# Recognition of the HypA Edge Strand and F87 Loop by a Designed Minibinder

F87 is the most conspicuous residue of this site: an aromatic side chain on a loop of the target, the hydrogenase maturation factor HypA from Bacteroidota. HypA proteins help deliver nickel to hydrogenase enzymes. Every structure and every outcome below was computed by a prediction model; none was measured in an assay.

Target sequence (numbered sequentially): MHEISLVRNIFNTLEEEFPDRMNDVRGIYLTVGLLSNVQPLLMQSAFDAVLQDQPKYAKTSLHVEVLPIKVKCDLCGTESEVEQYKFICKNCGRPSSNVIQGEEMLITKVELEN

The site had three other notable parts. The target strand from M105 to L112 offered an open edge and several nonpolar side chains. Beside it lay a helix carrying the acids E16 and E17, and a third region ran from L35 to N37.

The starting binder was a 71-residue minibinder.

Starting binder sequence: QEVDIRRPIARIILKIFFFDDDGDDDVFFVITINEDVNGNDPTLTIPYMYDDDYVVEFDPDDGSVTIYKVN

This is the structural model for those sequences.
């Protein structure tokens, strides 16, 4: 996915959520999982480029948080953080592919000026 | 004013593969396909490949992924 397309999706989503308040948006908080392959600096650069052509958003900032990968073992139910892309259950040592965190591509918070 | 929301801006299709190579079952790799919220503009990423003897082929026309070992 090209980062400019993601930025456009951010603003389209915000127009659905805050249709009469887009000029009040000051902060946009993204939560992306490590598996999304979103690079925060590239995302920030795309965001800044789109803002140059959108004066109603000129005071808006983007904040990107990256979440680690977590799996839940189908056998024992243990939740494990995946390190170095090793998809294993840390309790029983078996391969684990039931990903419960790390796939996020969400807007999770918006700051509005009053 | 801060407003908590939960709105997706894209979606991910994740595939994780484990291969038994010579009785070693820690051979695996991870593939992600990132799409917009409507399933358009798929992009393949291979964040991890444990063994580079494998080839991954992606067909952007039908979204299929083929994985095979090169001998």
């Amino acid at each position: 996915m090209h980062e400019i397309s993601l930025v456009r999706n951010i603003f389209n989503t915000l127009e659905e959520e805050f249709p009469d308040r887009m000029n009040d948006v000051r902060g946009i908080y993204l939560t992306v999982g490590l598996l999304s392959n979103v690079q925060p600096l590239l995302m920030q650069s795309a965001f800044d480029a789109v803002l140059q052509d959108q004066p109603k958003y000129a005071k808006t900032s983007l904040h990107v948080e990256v979440l680690p990968i977590k799996v839940k073992c189908d056998l024992c139910g243990t939740e494990s953080e995946v390190e170095q892309y090793k998809f294993i259950c840390k309790n029983c040592g078996r391969p684990s592919s039931n990903v419960i965190q790390g796939e996020e591509m969400l807007i999770t918070k918006v700051e509005l000026e009053n | 004013q801060e407003v908590d929301i939960r709105r997706p801006i894209a979606r991910i299709i994740l595939k994780i593969f484990f291969f038994d190579d010579d009785g070693d079952d820690d051979v695996f790799f991870v593939i992600t396909i990132n799409e917009d919220v409507n399933g358009n503009d798929p992009t393949l990423t291979i964040p991890y490949m444990y063994d580079d003897d494998y080839v991954v082929e992606f067909d952007p026309d039908d979204g299929s992924v083929t994985i095979y070992k090169v001998n």

In the model, binder residues Q1, V3, I5, R7 and I9 paired backbone to backbone with the target strand. I9 also filled a pocket formed by target residues L6, I10, L30, M105 and I107. R7 formed salt bridges with target E16 and E17, and E2 formed one with target K109. Binder residues I16, F18, F28 and V30 gathered around F87. This binder was the first template. Each candidate carried one or two replacements and was compared with the template of the moment.

1. The first candidate carried L14A/P47Y and was computed to be neither favorable nor unfavorable, so the template was kept. Binder L14, on strand 2, had packed on target L35, V99 and E103; A14 kept only E103, adding a hydrogen bond to it from its own backbone. Y47 still packed on target Y85 and gained a hydrogen bond to N37, while neighboring Y48 lost its contact with Y85. Gains and losses may simply have offset each other.

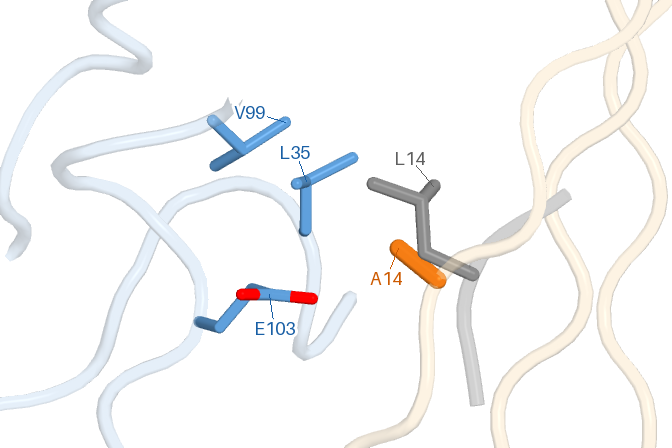
L14A in the binder, with the old side chain gray, the new one orange, and target residues L35, V99 and E103 blue. Each close-up shows one of several predicted models, with close polar atoms joined by dashes; the text goes by what most predictions agree on, which may be fewer bonds.

2. R7N/I9P followed, and was computed to be strongly unfavorable; the template stood. R7 had bridged target E16 and E17, and I9 had filled the pocket around L6, I10, L30, M105 and I107. The model gave no dependable placement for either new residue, so their contacts cannot be read. Asparagine has no charge to offer the two acids, which may have contributed, but the pair does not show which replacement did the harm.

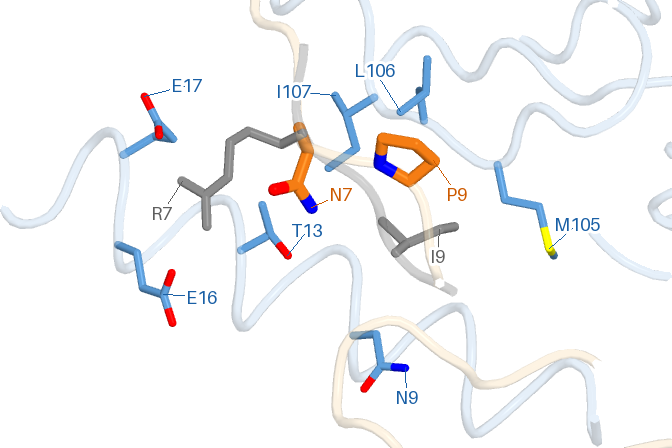
R7N and I9P laid onto the earlier design's pose, near target residues N9, T13, E16, E17, M105, L106 and I107.

3. With V3I/Y48D, the computed change was negligible, and neither replacement was adopted. I3 kept the packing of V3 on target F18 and its backbone pairing with V110, and it also reached L112. D48 had only marginal contact with target Y85, where Y48 had packed. The extra nonpolar contact at position 3 may have balanced the loss at position 48.

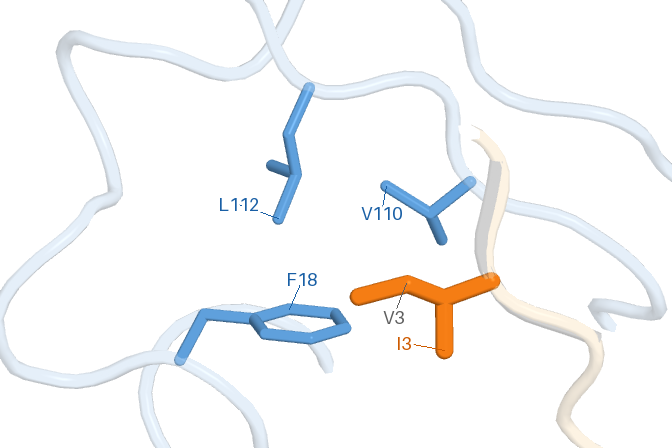
V3I in the binder, beside target residues F18, V110 and L112.

4. The next candidate, P8F/N34D, was computed to be unfavorable and was set aside. P8 had packed on target L106, and the side chain of N34 had hydrogen-bonded to the backbone of S36. Neither new residue was placed reliably. The added bulk at position 8 or the new negative charge at position 34 may have fitted poorly, but the two effects cannot be separated.

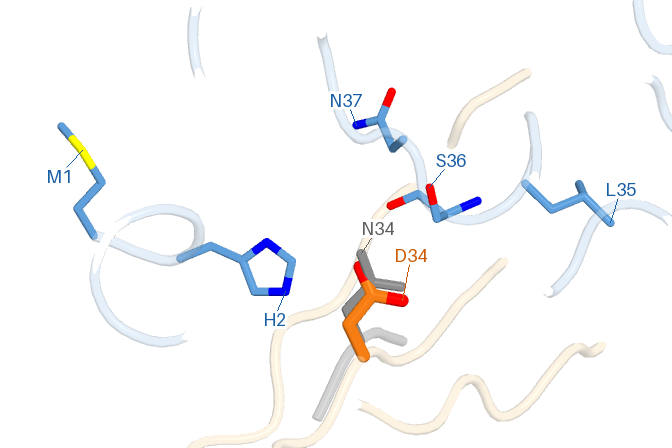
N34D in the binder, beside target residues M1, H2, L35, S36 and N37.

5. I16Q, made alone, was computed to be about neutral, and the template did not change. I16 had packed on target F87 and S97. Q16 gave up F87, kept S97, and used its side chain to hydrogen-bond to the S97 backbone. Nearby, binder F28 also came to pack on S97, and T32 gained a hydrogen bond to the backbone of L35. A polar contact may have made up for the lost nonpolar one.

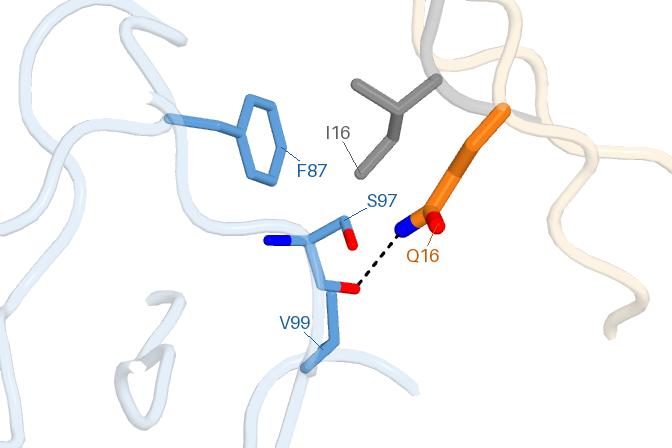
I16Q in the binder, beside target residues F87, S97 and V99.

6. E2D/P8E was computed to be strongly unfavorable, and neither replacement was retained. E2 had paired its negative charge with target K109, and P8 had packed on target L106. The new residues had no trustworthy placement. E8 would bring a charge to a spot where the template met a nonpolar leucine, a plausible cause, though this pair alone could not confirm it.

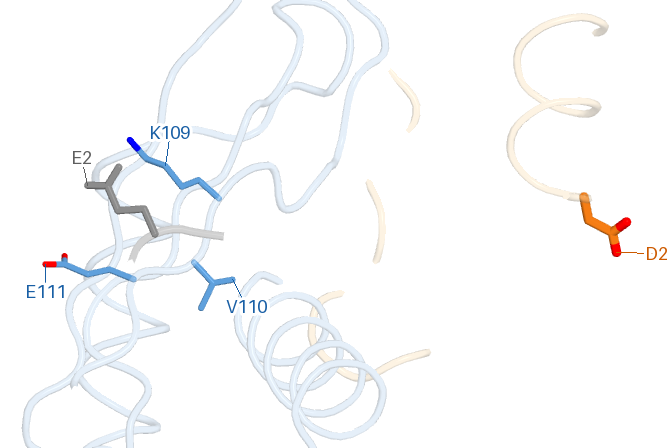
E2D laid onto the earlier design's pose, beside target residues K109, V110 and E111.

7. E2D by itself was computed to be favorable, and it was carried forward into a new template. D2 kept both the packing on target K109 and the salt bridge with it, although it also sat near the like charge of E111. Elsewhere, binder D25 came to pack on P95 and V27 on F87. The contacts at position 2 were otherwise unchanged, so they do not explain the gain. The result does shift suspicion for the previous candidate's failure toward P8E.

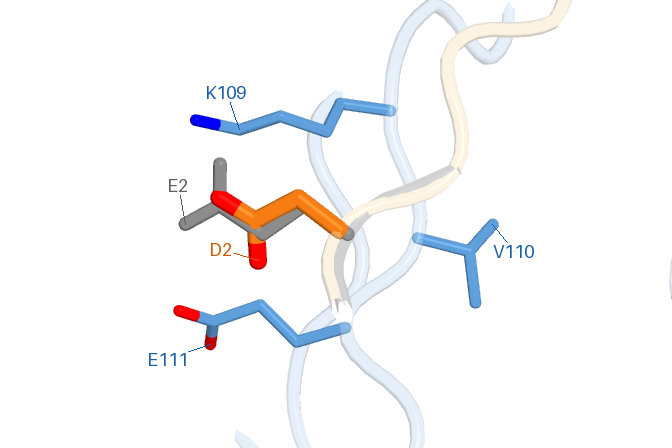
E2D in the binder, beside target residues K109, V110 and E111.

8. N34I/V37L, built on the D2 template, was computed to be favorable, and both replacements were carried forward. N34 had made only slight contact with target S36, whereas I34 packed on M1 and M105. Position 37 had no steady target contact before or after. A nonpolar side chain probably suited the two methionines better than an amide did, but a contribution from L37 cannot be excluded.

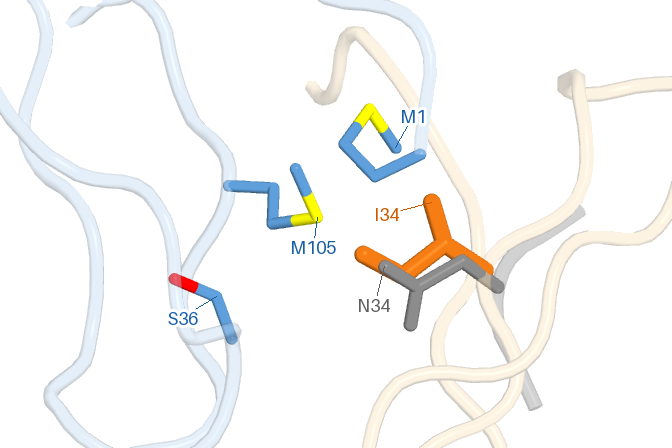
N34I in the binder, beside target residues M1, S36 and M105.

9. I5S/L14Y was then computed to be strongly unfavorable, leaving the template as it was. S5 kept its backbone pairing with target T108 and its packing on I107 and T108, and its side chain hydrogen-bonded to the I107 backbone, but it lost V110. Y14 held no steady target contact, whereas L14 had packed on L35, V99 and E103. Binder I16 and F18 also lost F87. The loss of nonpolar contact is the likeliest reason, with the share of each replacement unknown.

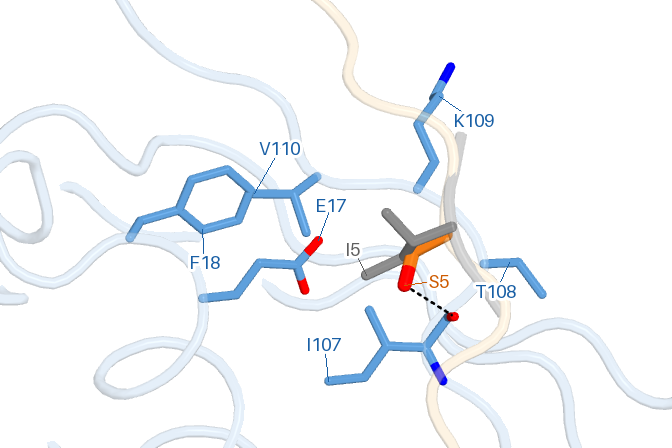
I5S in the binder, beside target residues E17, F18, I107, T108, K109 and V110.

10. When I5L was tried alone, the prediction barely moved, and I5 was retained. L5 kept the packing on target I107 and the backbone pairing with T108, but exchanged its packing on T108 and V110 for contact with E17. Leucine and isoleucine are similar in size and polarity, which may be why the exchange cost little.

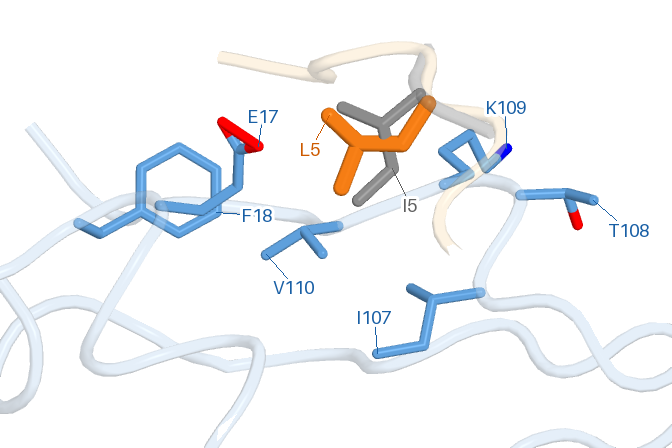
I5L in the binder, beside target residues E17, F18, I107, T108, K109 and V110.

11. I34P, also a single replacement, was computed to be strongly unfavorable and was discarded. P34 still packed on target M1 but lost M105. That one lost contact seems small for so large an effect. Position 34 lies within a binder strand, and proline, which lacks a backbone N–H and is conformationally restricted, may have disturbed it.

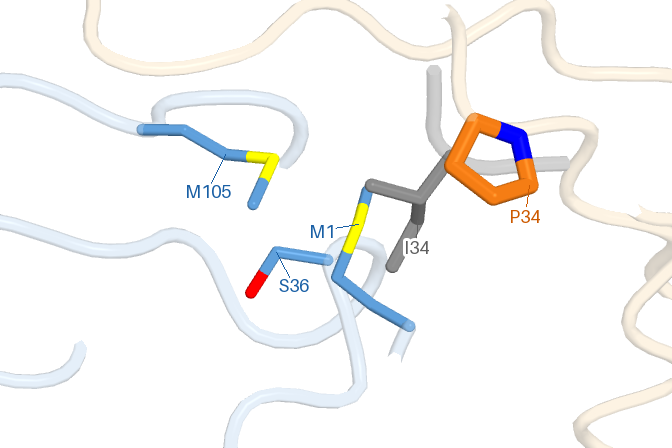
I34P in the binder, beside target residues M1, S36 and M105.

12. I34V/P47K was likewise computed to be strongly unfavorable, so I34 and P47 both remained. V34 kept target M105 and lost M1. K47 kept its packing on N37 and Y85, and added hydrogen bonds to N37 and, through its side chain, to the backbone of L34. Away from these positions, I5, P8 and I9 each lost a target contact. Valine's smaller side chain may explain the loss of M1, but the overall result cannot be assigned to either replacement.

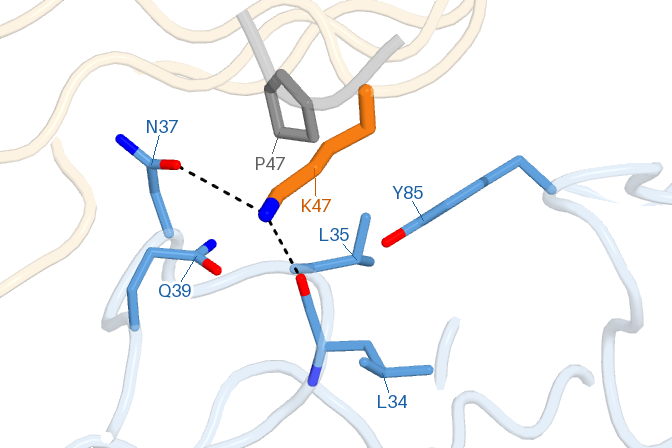
P47K in the binder, beside target residues L34, L35, N37, Q39 and Y85.

13. For P8N/I9Y the computed effect was again strongly unfavorable, and the template persisted. The local contacts were largely preserved: N8 still packed on target L106, and Y9 still reached L6, N9, I10, L30 and M105, although it exchanged I107 for L106. Binder L14, however, lost L35, V99 and E103. Tyrosine is larger than isoleucine and may have strained the pocket, but the contacts at positions 8 and 9 do not themselves account for the drop.

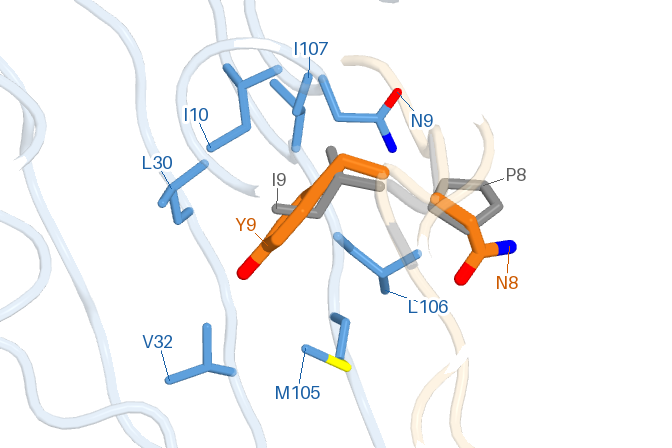
P8N and I9Y in the binder, beside target residues N9, I10, L30, V32, M105, L106 and I107.

14. I5Y/Y48F was computed to be unfavorable, and neither replacement was kept. Y5 packed on target E17, F18, I107 and V110 and kept the backbone pairing with T108, while F48 still packed on Y85. Binder R6 lost its contact with L106. The greater bulk of tyrosine at position 5 may have been a burden, although the pairing with Y48F leaves that open.

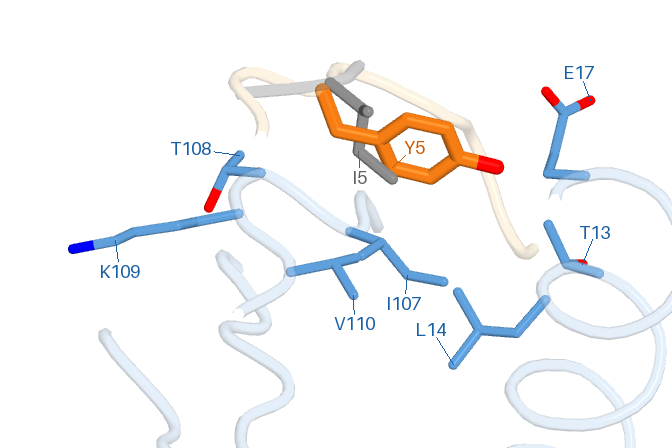
I5Y in the binder, beside target residues T13, L14, E17, I107, T108, K109 and V110.

15. I16L was computed to make no real difference, and I16 stayed. L16 packed on target F87, as I16 had, and also on S97, while binder V30 lost its own contact with F87. The two side chains are alike in size and polarity, which fits the even result.

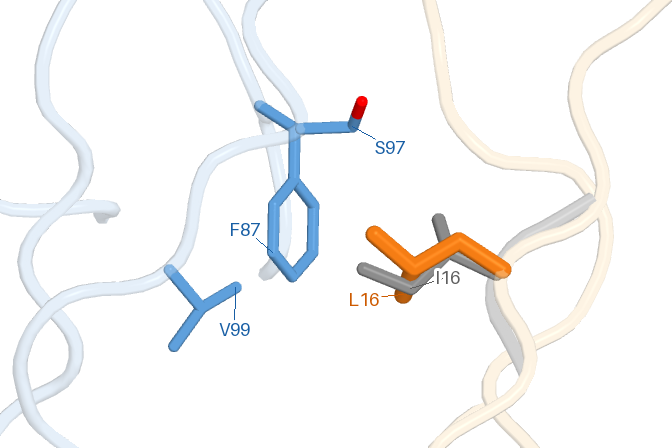
I16L in the binder, beside target residues F87, S97 and V99.

16. Q1N, too, was computed to be essentially neutral, so Q1 was left in place. In the current template, Q1 met the target only through backbone pairing with L112, and N1 preserved this. Binder D36 and N38 gained hydrogen bonds to target S5 and N9, while I9 lost L6. An interaction made by the backbone should depend little on the side chain, consistent with the outcome.

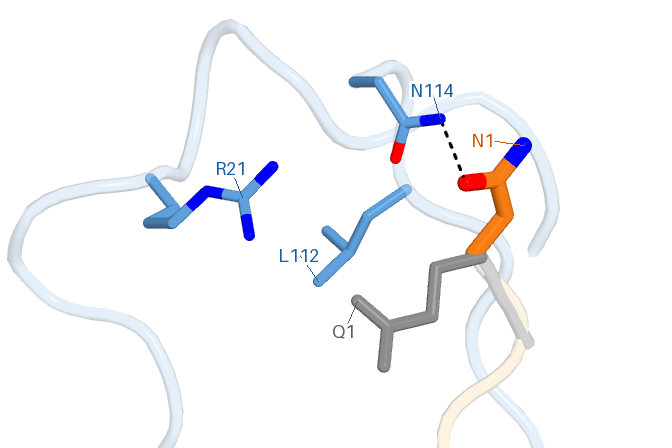
Q1N in the binder, beside target residues R21, L112 and N114.

17. R6V/V27S was computed to be unfavorable, and the template was unchanged. V6 still packed on target L106, as R6 had. S27 held no steady contact, whereas V27 had packed on F87. Farther away, I5 lost T108 and L14 lost L35 and V99. Serine's small, polar side chain may be a poor partner for F87, but R6V was not tested separately.

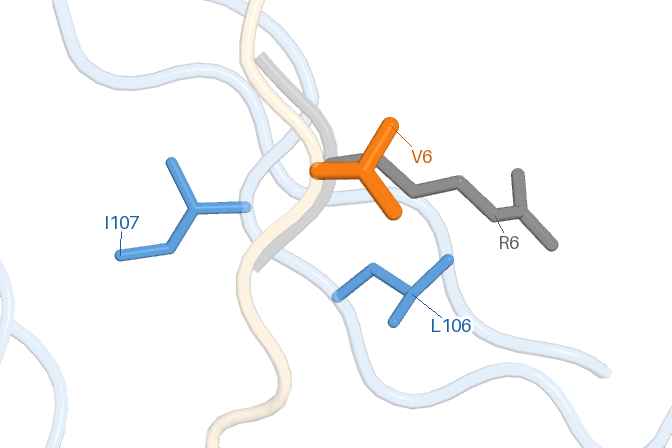
R6V in the binder, beside target residues L106 and I107.

18. D25G/T32S was computed to be favorable, and both replacements entered the template. D25 had packed on target I88; G25 instead paired backbone to backbone with F87. The salt bridge to target K86 passed from binder D26 to D24. S32 kept the side-chain hydrogen bond of T32 to the L35 backbone, as both residues carry a hydroxyl. The new pairing with F87 may have helped, though the two replacements were not separated.

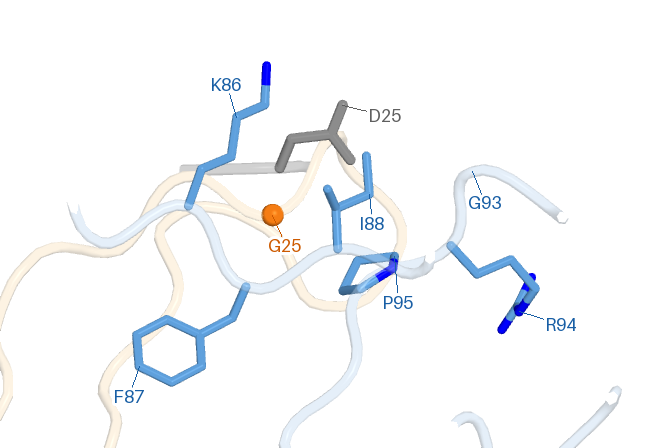
D25G in the binder, beside target residues K86, F87, I88, G93, R94 and P95.

That last template was the best design overall. It differed from the starting binder by E2D, D25G, T32S, N34I and V37L, and it was computed to be far more favorable, with a confidently predicted interface.

Final binder sequence: QDVDIRRPIARIILKIFFFDDDGDGDVFFVISIIEDLNGNDPTLTIPYMYDDDYVVEFDPDDGSVTIYKVN

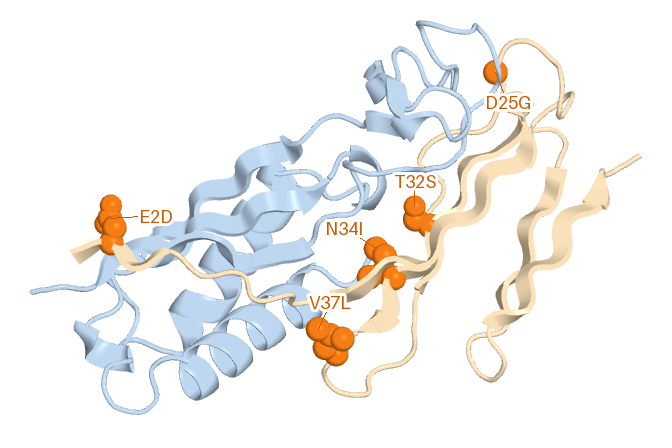
The whole final complex, with the target pale blue, the binder pale orange, and the side chains that differ from the start shown as orange spheres.

What this target wants from a binder, as far as the predictions go, is first a strand laid along its M105–L112 edge. Within that strand, position 5 favored a nonpolar aliphatic residue: isoleucine and leucine were equivalent, while serine and tyrosine appeared only in unfavorable pairs. Position 9 favored isoleucine in its pocket; proline and tyrosine both fared badly, each with a partner. Position 2 favored a short acid facing K109. Arginine at position 7 matched E16 and E17, and its one replacement, by asparagine, belonged to a failed pair.

Position 34 favored isoleucine against M1 and M105. Proline there is the clearest thing to avoid, since it failed alone; the evidence against valine and aspartate is confounded. Proline at position 8 is best left alone, as all three pairs that changed it were unfavorable, with glutamate the most suspect.

Around F87, nonpolar residues at positions 18, 27 and 30 supplied the contacts, and glycine at position 25 allowed backbone pairing, in a favorable pair. Position 16 was tolerant, accepting isoleucine, leucine or glutamine. A small hydroxyl residue at position 32 served the L35 backbone. Positions 1 and 3 appeared permissive to the similar residues tried, so they offer less to gain.